# Changing a minibinder against bacterial N-acetylglutamate synthase

Our target is a bacterial N-acetylglutamate synthase, or possibly one domain of it.

Target sequence: MDYDGKFFRGRSNSPSGEVGSTTVFEYHQTGSRLWGSYSGGEVVEGHLLGTVADDGSLYFCYHHLNEAGRMMAGHCNSTPTRAADGQLVLQENWQWFTGDASTGYSEVEEIDATELGNSPISID

Starting minibinder: MSERSEFDDELRAKLAELRAKRDEMYRRHGADPDVSSLEFYRRYGVTESEGYHLLDIVVVEEMLRR

Computed backbone of the complex, before any changes:
């Protein structure tokens, strides 16, 4: 599995999550190393760092500044599946390090770079 | 594997740098040096920049535990 240069957006999230449908992720990969950034919706600026397993699953830690001005951090186990059109959907079990250490479930879906990077209107 | 070992070495180097800056932050706040980065973040009024720094440490430490 190669995540390098892929974009994702929020599809669904548990109530205590801060990633939503306007949150966009940009993933990068070298070997088994994953890193990326995300922003949009409740997220002002976020970063993630992690690893890619041989089966394409991810483990990563993340932190971000939210719109309330609070710093949030947590970790995530992400499992790739494919939609009917062949685009990735990542199924994510996450937990906050900050706050009440709550857990949750989210999905993010792969989007084509032409849906985002070529139109400022698409970015927010 | 050598790729994972190099990644861990980079993380350890970054962690050492972050911890040195955290030691100065703890000193400025009069904090117990044994308080974890996460607990310090919860207990002390920190600036936004200090918050990013402390949570970077939490992230890097967790990545090294895996």
């Amino acid at each position: 599995m190669d995540y390098d240069g892929k974009f994702f957006r929020g599809r669904s999230n548990s109530p205590s999550g801060e990633v939503g449908s306007t949150t966009v992720f940009e993933y990068h990969q070298t070997g088994s190393r994953l890193w990326g950034s995300y922003s949009g919706g409740e997220v002002v600026e976020g970063h993630l760092l992690g690893t890619v397993a041989d089966d394409g699953s991810l483990y990563f830690c993340y932190h971000h500044l939210n719109e309330a001005g609070r710093m949030m951090a947590g970790h995530c186990n992400s499992t790739p599946t494919r939609a009917a059109d062949g685009q990735l959907v990542l199924q994510e079990n996450w937990q906050w390090f900050t706050g009440d250490a709550s857990t949750g479930y989210s999905e993010v879906e792969e989007i084509d770079a032409t849906e985002l990077g070529n139109s400022p209107i698409s970015i927010d | 594997m050598s790729e994972r070992s190099e990644f861990d070495d980079e993380l350890r180097a970054k962690l050492a740098e972050l911890r040195a800056k955290r030691d100065e932050m703890y000193r400025r706040h009069g904090a117990d040096p044994d308080v974890s980065s996460l607990e310090f973040y919860r207990r002390y009024g920190v600036t936004e920049s200090e918050g990013y720094h402390l949570l970077d440490i939490v992230v890097v430490e967790e990545m090294l535990r895996r």

Every structure here, and every effect on binding, comes from computation and not from an experiment.

## p.Asp56Phe

We compare each variant with the template, the best design so far, which for now is the starting sequence. First, binder Asp56, in helix 3, becomes phenylalanine. The aspartate lies against target His63 and hydrogen-bonds to it.

This is predicted to destabilize the complex. The variant cannot be placed reliably on the target, but we can infer a cause: the ring is bulkier and cannot make that hydrogen bond.

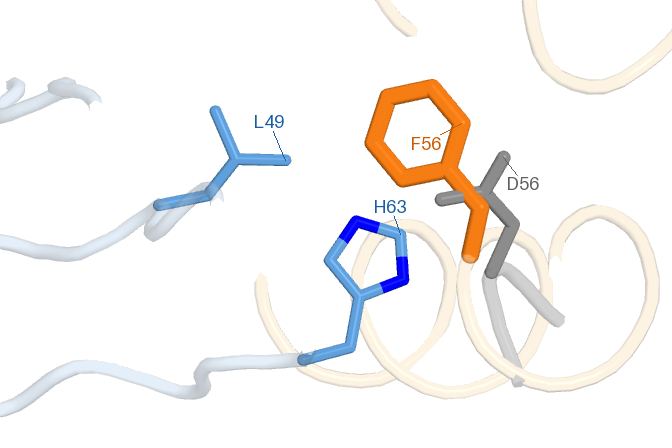
Here is p.Asp56Phe near target Leu49 and His63, with the old side chain gray, the new one orange and target residues blue. The close-ups each come from a single predicted structure, whose polar contacts are dashed; only those that persist from model to model count as bonds in the text.

## p.Glu62Ser

Farther along helix 3, binder Glu62 hydrogen-bonds to target Tyr59 and rests on target Cys61 and Phe97. Suppose we make it serine.

The prediction is a less stable complex, with no trustworthy binding position. Serine is probably too short to reach those partners.

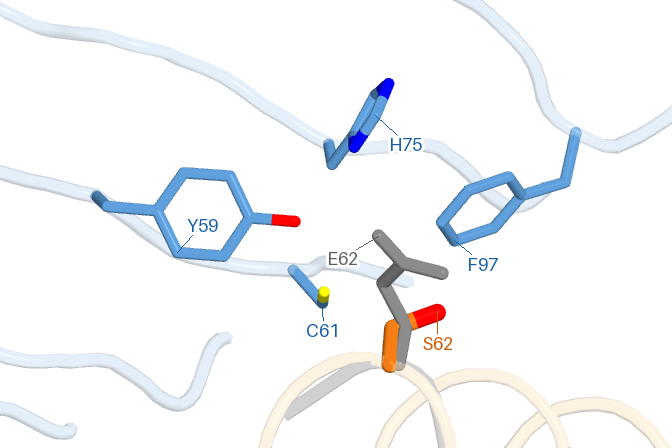
The p.Glu62Ser variant is laid onto the earlier design's pose, with target Tyr59, Cys61, His75 and Phe97.

## p.Arg42Asp

Now to helix 2, where binder Arg42 hydrogen-bonds to the backbone of target Phe97. Aspartate shortens the side chain and reverses its charge.

The change is predicted to stabilize the complex. Asp42 gives up the backbone bond and forms a salt bridge with target Arg70. Presumably a negative charge suits that neighborhood better than another arginine. We carry Asp42 forward in the template.

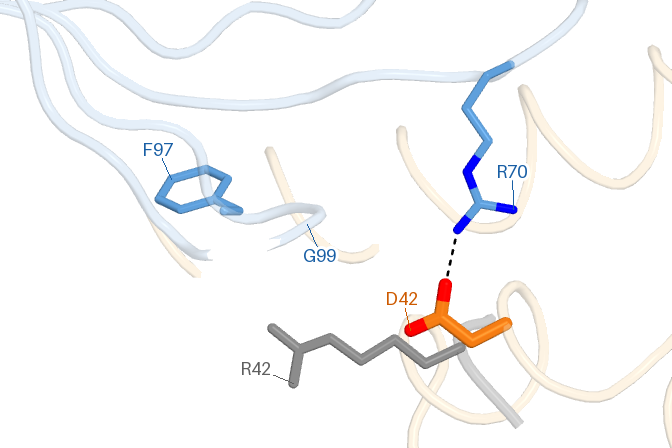
We see p.Arg42Asp with target Arg70, Phe97 and Gly99.

## p.Tyr52Glu

Binder Tyr52, in helix 3, hydrogen-bonds to the backbone of target Glu45 and nestles against target His63, Leu65 and Met71. We replace it with glutamate.

This is predicted to destabilize the complex severely, and the binder's placement becomes uncertain. Trading a broad ring for a charge likely leaves the greasy leucine and methionine poorly covered.

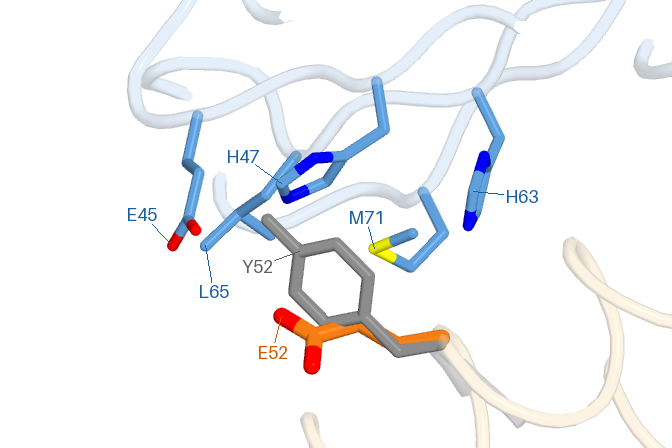
The p.Tyr52Glu variant is overlaid on the earlier design's pose, among target Glu45, His63, Leu65 and Met71.

## p.Glu62Leu

Back to binder Glu62, which in this template still touches target Cys61 and Phe97 but lacks the bond to target Tyr59. This time it becomes leucine.

A large loss of stability is predicted, without a dependable model of the pairing. Hydrophobicity alone seems insufficient here; leucine branches and has no polar tip, and either could matter.

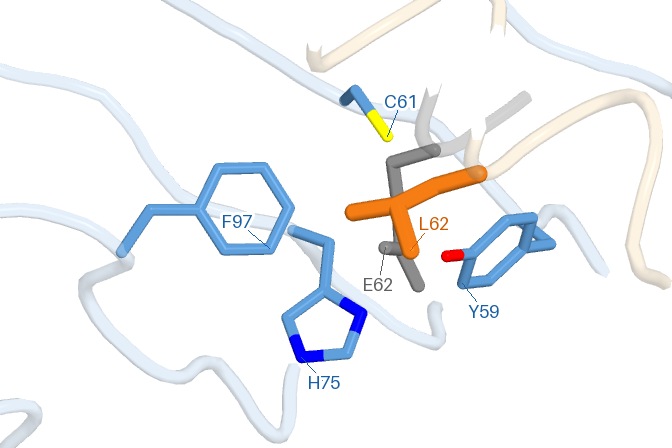
This view shows p.Glu62Leu beside target Tyr59, Cys61, His75 and Phe97.

## p.Glu10Lys

In helix 1, binder Glu10 forms a salt bridge with target Arg33. What does lysine do in its place?

It is predicted to destabilize the complex greatly. We have no reliable geometry to inspect, but an attraction has plausibly become a repulsion between positive charges.

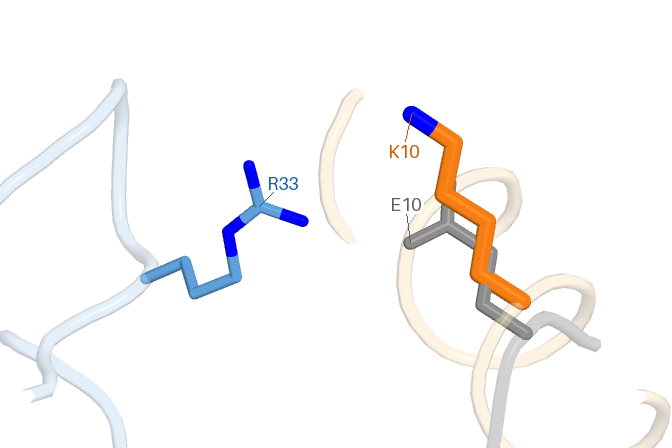
Here p.Glu10Lys appears with target Arg33.

## p.Glu10Ser

Take the same binder glutamate, paired with target Arg33, and substitute a small, neutral serine.

Predicted stability falls, though less than with lysine, and the placement is again uncertain. Together, these variants suggest that losing the salt bridge is costly and that a like charge adds to the cost.

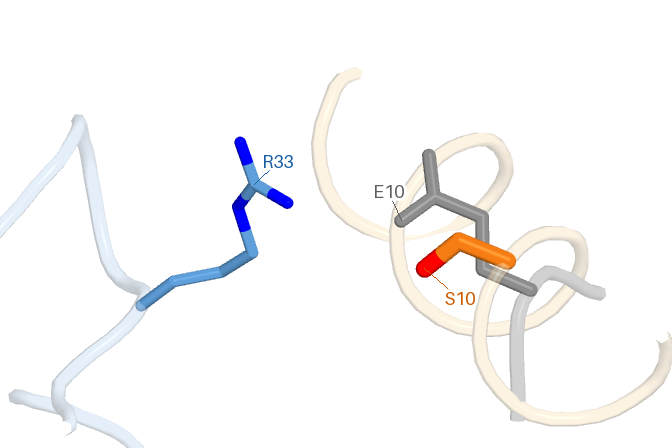
The close-up shows p.Glu10Ser and target Arg33.

## p.Glu6Asp

One helical turn away, binder Glu6 only grazes target Arg33. Aspartate keeps the charge on a shorter side chain.

The complex is predicted to be about as stable as before. Asp6 also just brushes the arginine, so exact reach seems unimportant. The template keeps Glu6.

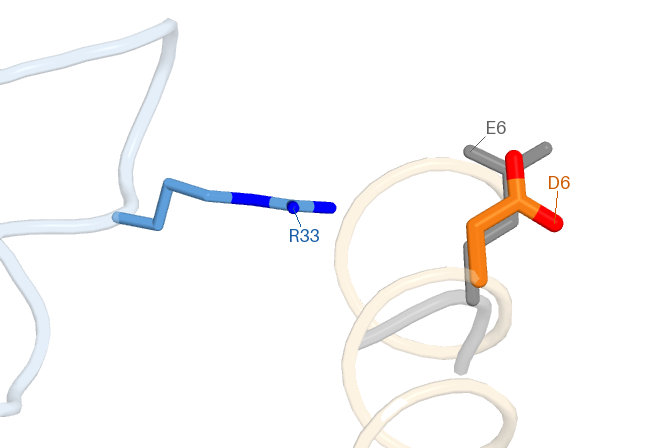
We see p.Glu6Asp next to target Arg33.

## p.Glu6Phe

Now that same Glu6, with its glancing contact to target Arg33, becomes phenylalanine.

This change is predicted to destabilize the complex. The ring finds no lasting partner on the target. Since aspartate is tolerated, a nearby negative charge may help even without close contact.

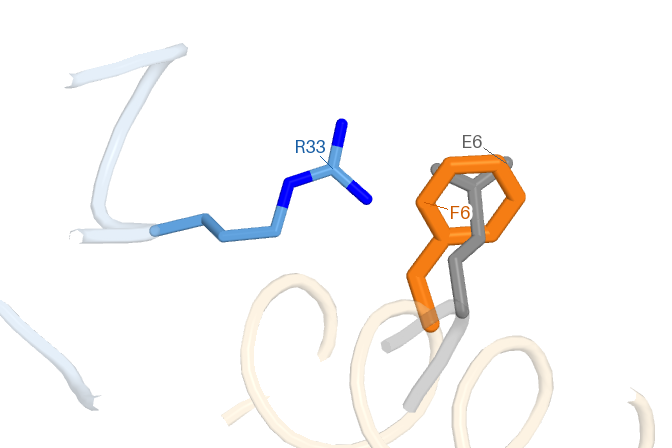
This is p.Glu6Phe, drawn with target Arg33.

## p.Leu11Ile

Binder Leu11, also in helix 1, makes only faint contact with target Leu49. We swap it for its isomer, isoleucine.

The predicted destabilization is large, and no convincing arrangement emerges. So faint a contact doesn't explain that. Perhaps branching next to the backbone disturbs the binder's own packing.

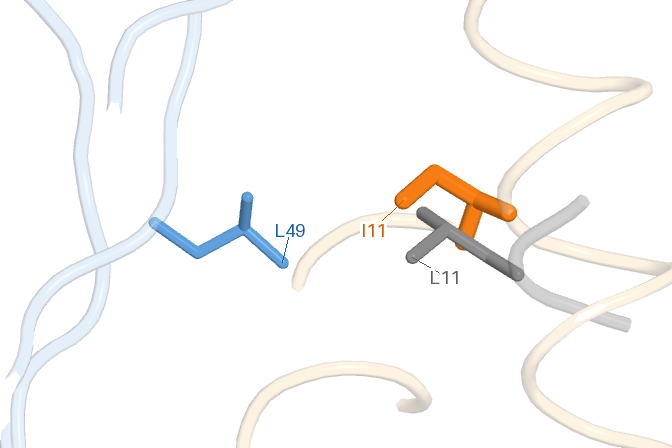
Here p.Leu11Ile is shown near target Leu49.

## p.Glu62Lys

We return to binder Glu62, resting on target Cys61 and Phe97, and try lysine.

The computation predicts a more stable complex. Lys62 keeps those contacts and reaches target His75, while binder Asp56 regains its hydrogen bond to target His63. Considering serine and leucine too, this position seems to favor a long, flexible side chain with a polar end. Lys62 joins Asp42 in the template.

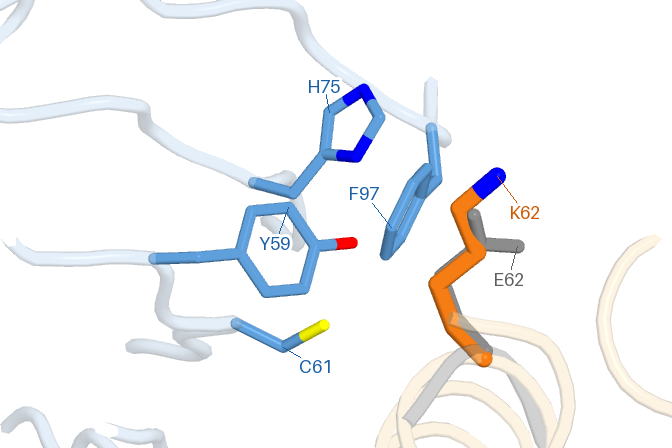
We see p.Glu62Lys among target Tyr59, Cys61, His75 and Phe97.

## p.Phe7Asp

Binder Phe7, in helix 1, lies across target Arg33 and Leu49. Let's make it aspartate.

That is predicted to destabilize the complex sharply, leaving the binder's position unresolved. Although an acid might pair with the arginine, it probably cannot replace the ring's nonpolar surface against the leucine.

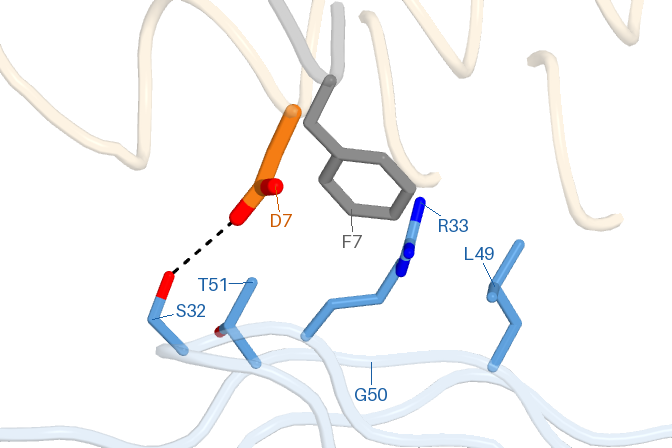
This view shows p.Phe7Asp with target Ser32, Arg33, Leu49 and Thr51.

## p.Phe7Tyr

Next, the same binder ring on target Arg33 and Leu49 gains a hydroxyl, becoming tyrosine.

Predicted stability hardly moves. Tyr7 stays on target Arg33 and trades target Leu49 for Thr51. Either aromatic ring seems able to cover this patch, and the template retains Phe7.

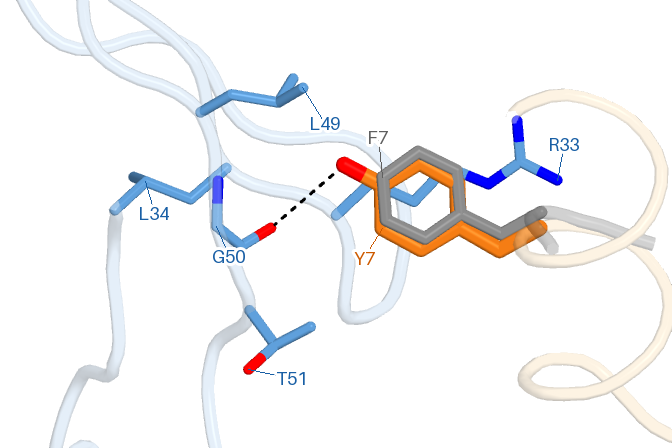
Here is p.Phe7Tyr beside target Arg33, Leu49 and Thr51.

## p.Tyr41Phe

Binder Tyr41, in helix 2, leans on target Met71 and hydrogen-bonds to its backbone. Phenylalanine removes the hydroxyl.

This is predicted to neither stabilize nor destabilize the complex appreciably. Phe41 loses the bond, stays on target Met71 and adds target Thr98. Elsewhere, binder Tyr52 gains a hydrogen bond to the backbone of target Leu65, and binder Leu55 loses touch with target Met72. The gains and losses may simply cancel. Tyr41 stays.

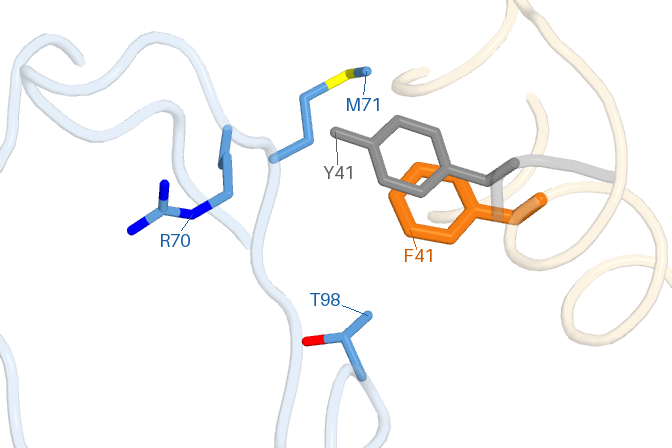
The close-up shows p.Tyr41Phe with target Arg70, Met71 and Thr98.

## p.Leu55Met

In helix 3, binder Leu55 sits among target His63, Met71, Met72 and Thr98. We change it to methionine.

The change is predicted to stabilize the complex substantially. Met55 touches target His63, Met71 and Thr98, with no new partner, so the contacts alone don't explain the gain. A flexible, unbranched nonpolar chain may fit this space with less strain. Met55 enters the template.

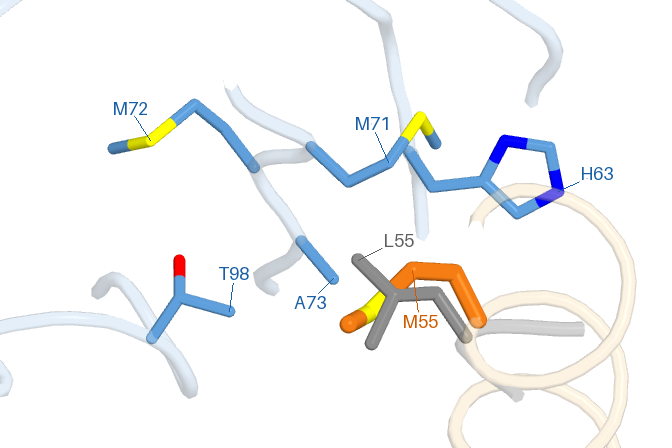
We see p.Leu55Met amid target His63, Met71, Met72, Ala73 and Thr98.

## p.Val58Phe

A turn along the helix, binder Val58 rests against target Phe97. We enlarge it to phenylalanine.

Here the complex is predicted to be far less stable. Phe58 keeps target Phe97 and adds target Ala73, but look at its neighbors. Binder Met55 loses target Thr98, binder Asp56 loses its bond to target His63, and binder Lys62 loses target Cys61. The ring probably wedges helix 3 out of position.

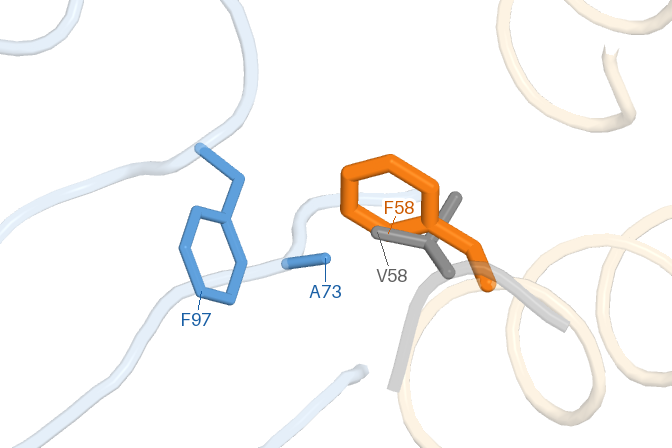
Here p.Val58Phe appears with target Ala73 and Phe97.

## p.Leu38Phe

Binder Leu38 meets that same target Phe97 from helix 2. It too becomes phenylalanine.

This is predicted to destabilize the complex. Phe38 touches target Phe97 and Thr98, and binder Tyr52 picks up target His47, but binder Met55 loses target Thr98. The larger ring may be crowding the methionine, so the template keeps Leu38.

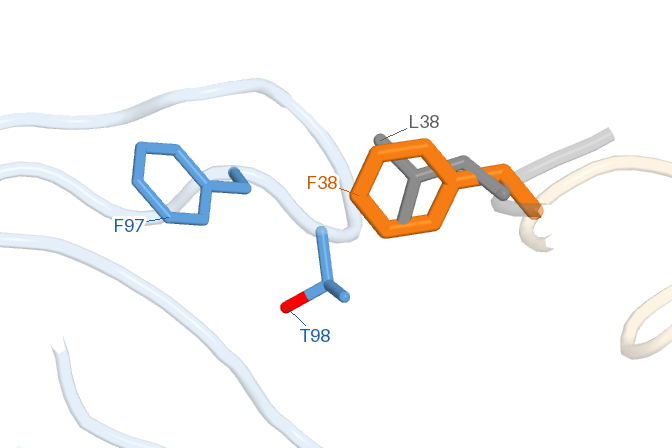
This is p.Leu38Phe beside target Phe97 and Thr98.

## p.Met55Asn

Now binder Met55, in contact with target His63, Met71 and Thr98, becomes asparagine.

A steep drop in stability is predicted, and the binder has no well-defined position. Asparagine is short and polar, so it likely cannot supply the nonpolar packing that leucine offers and methionine improves. Met55 remains.

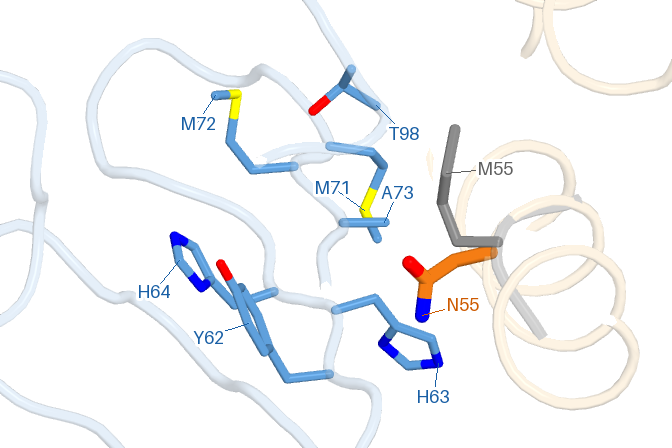
The p.Met55Asn variant is superimposed on the earlier design's pose, with target His63, Met71, Ala73 and Thr98.

## What this target wants

The best design carries p.Arg42Asp, p.Leu55Met and p.Glu62Lys. It is predicted to form a much more stable complex than the starting design, and its interface is modelled with confidence.

Final sequence: MSERSEFDDELRAKLAELRAKRDEMYRRHGADPDVSSLEFYDRYGVTESEGYHLMDIVVVEKMLRR

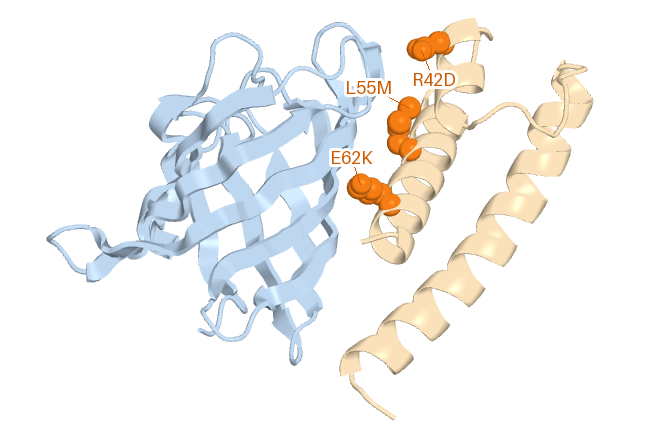
The whole final complex shows the target in pale blue, the binder in pale orange and the changed side chains as orange spheres.

So what do the predictions favor? Binder helix 3 carries much of the interface, largely against the target's strands. It does best with tyrosine at 52 against target Leu65 and Met71, methionine at 55 among target His63, Met71 and Thr98, and aspartate at 56 bonding to target His63. Position 58 favors compact valine, and position 62 a long lysine reaching target Cys61, His75 and Phe97. Binder Val59 and Met63 also cover target Leu49 and Cys61, though neither is varied here.

In binder helix 1, the predictions favor an aromatic ring at 7, leucine at 11, and acids at 6 and 10 near target Arg33. In helix 2, they favor leucine at 38, either tyrosine or phenylalanine at 41, and aspartate over arginine at 42, although its salt bridge to target Arg70 is not evident in the final model.

They argue against a positive charge facing target Arg33, against small polar or charged replacements at binder positions 7, 52 and 55, and against serine or leucine at 62. And they warn against extra bulk at 38 and 58, beside target Phe97, where a new contact can come at the expense of those around it.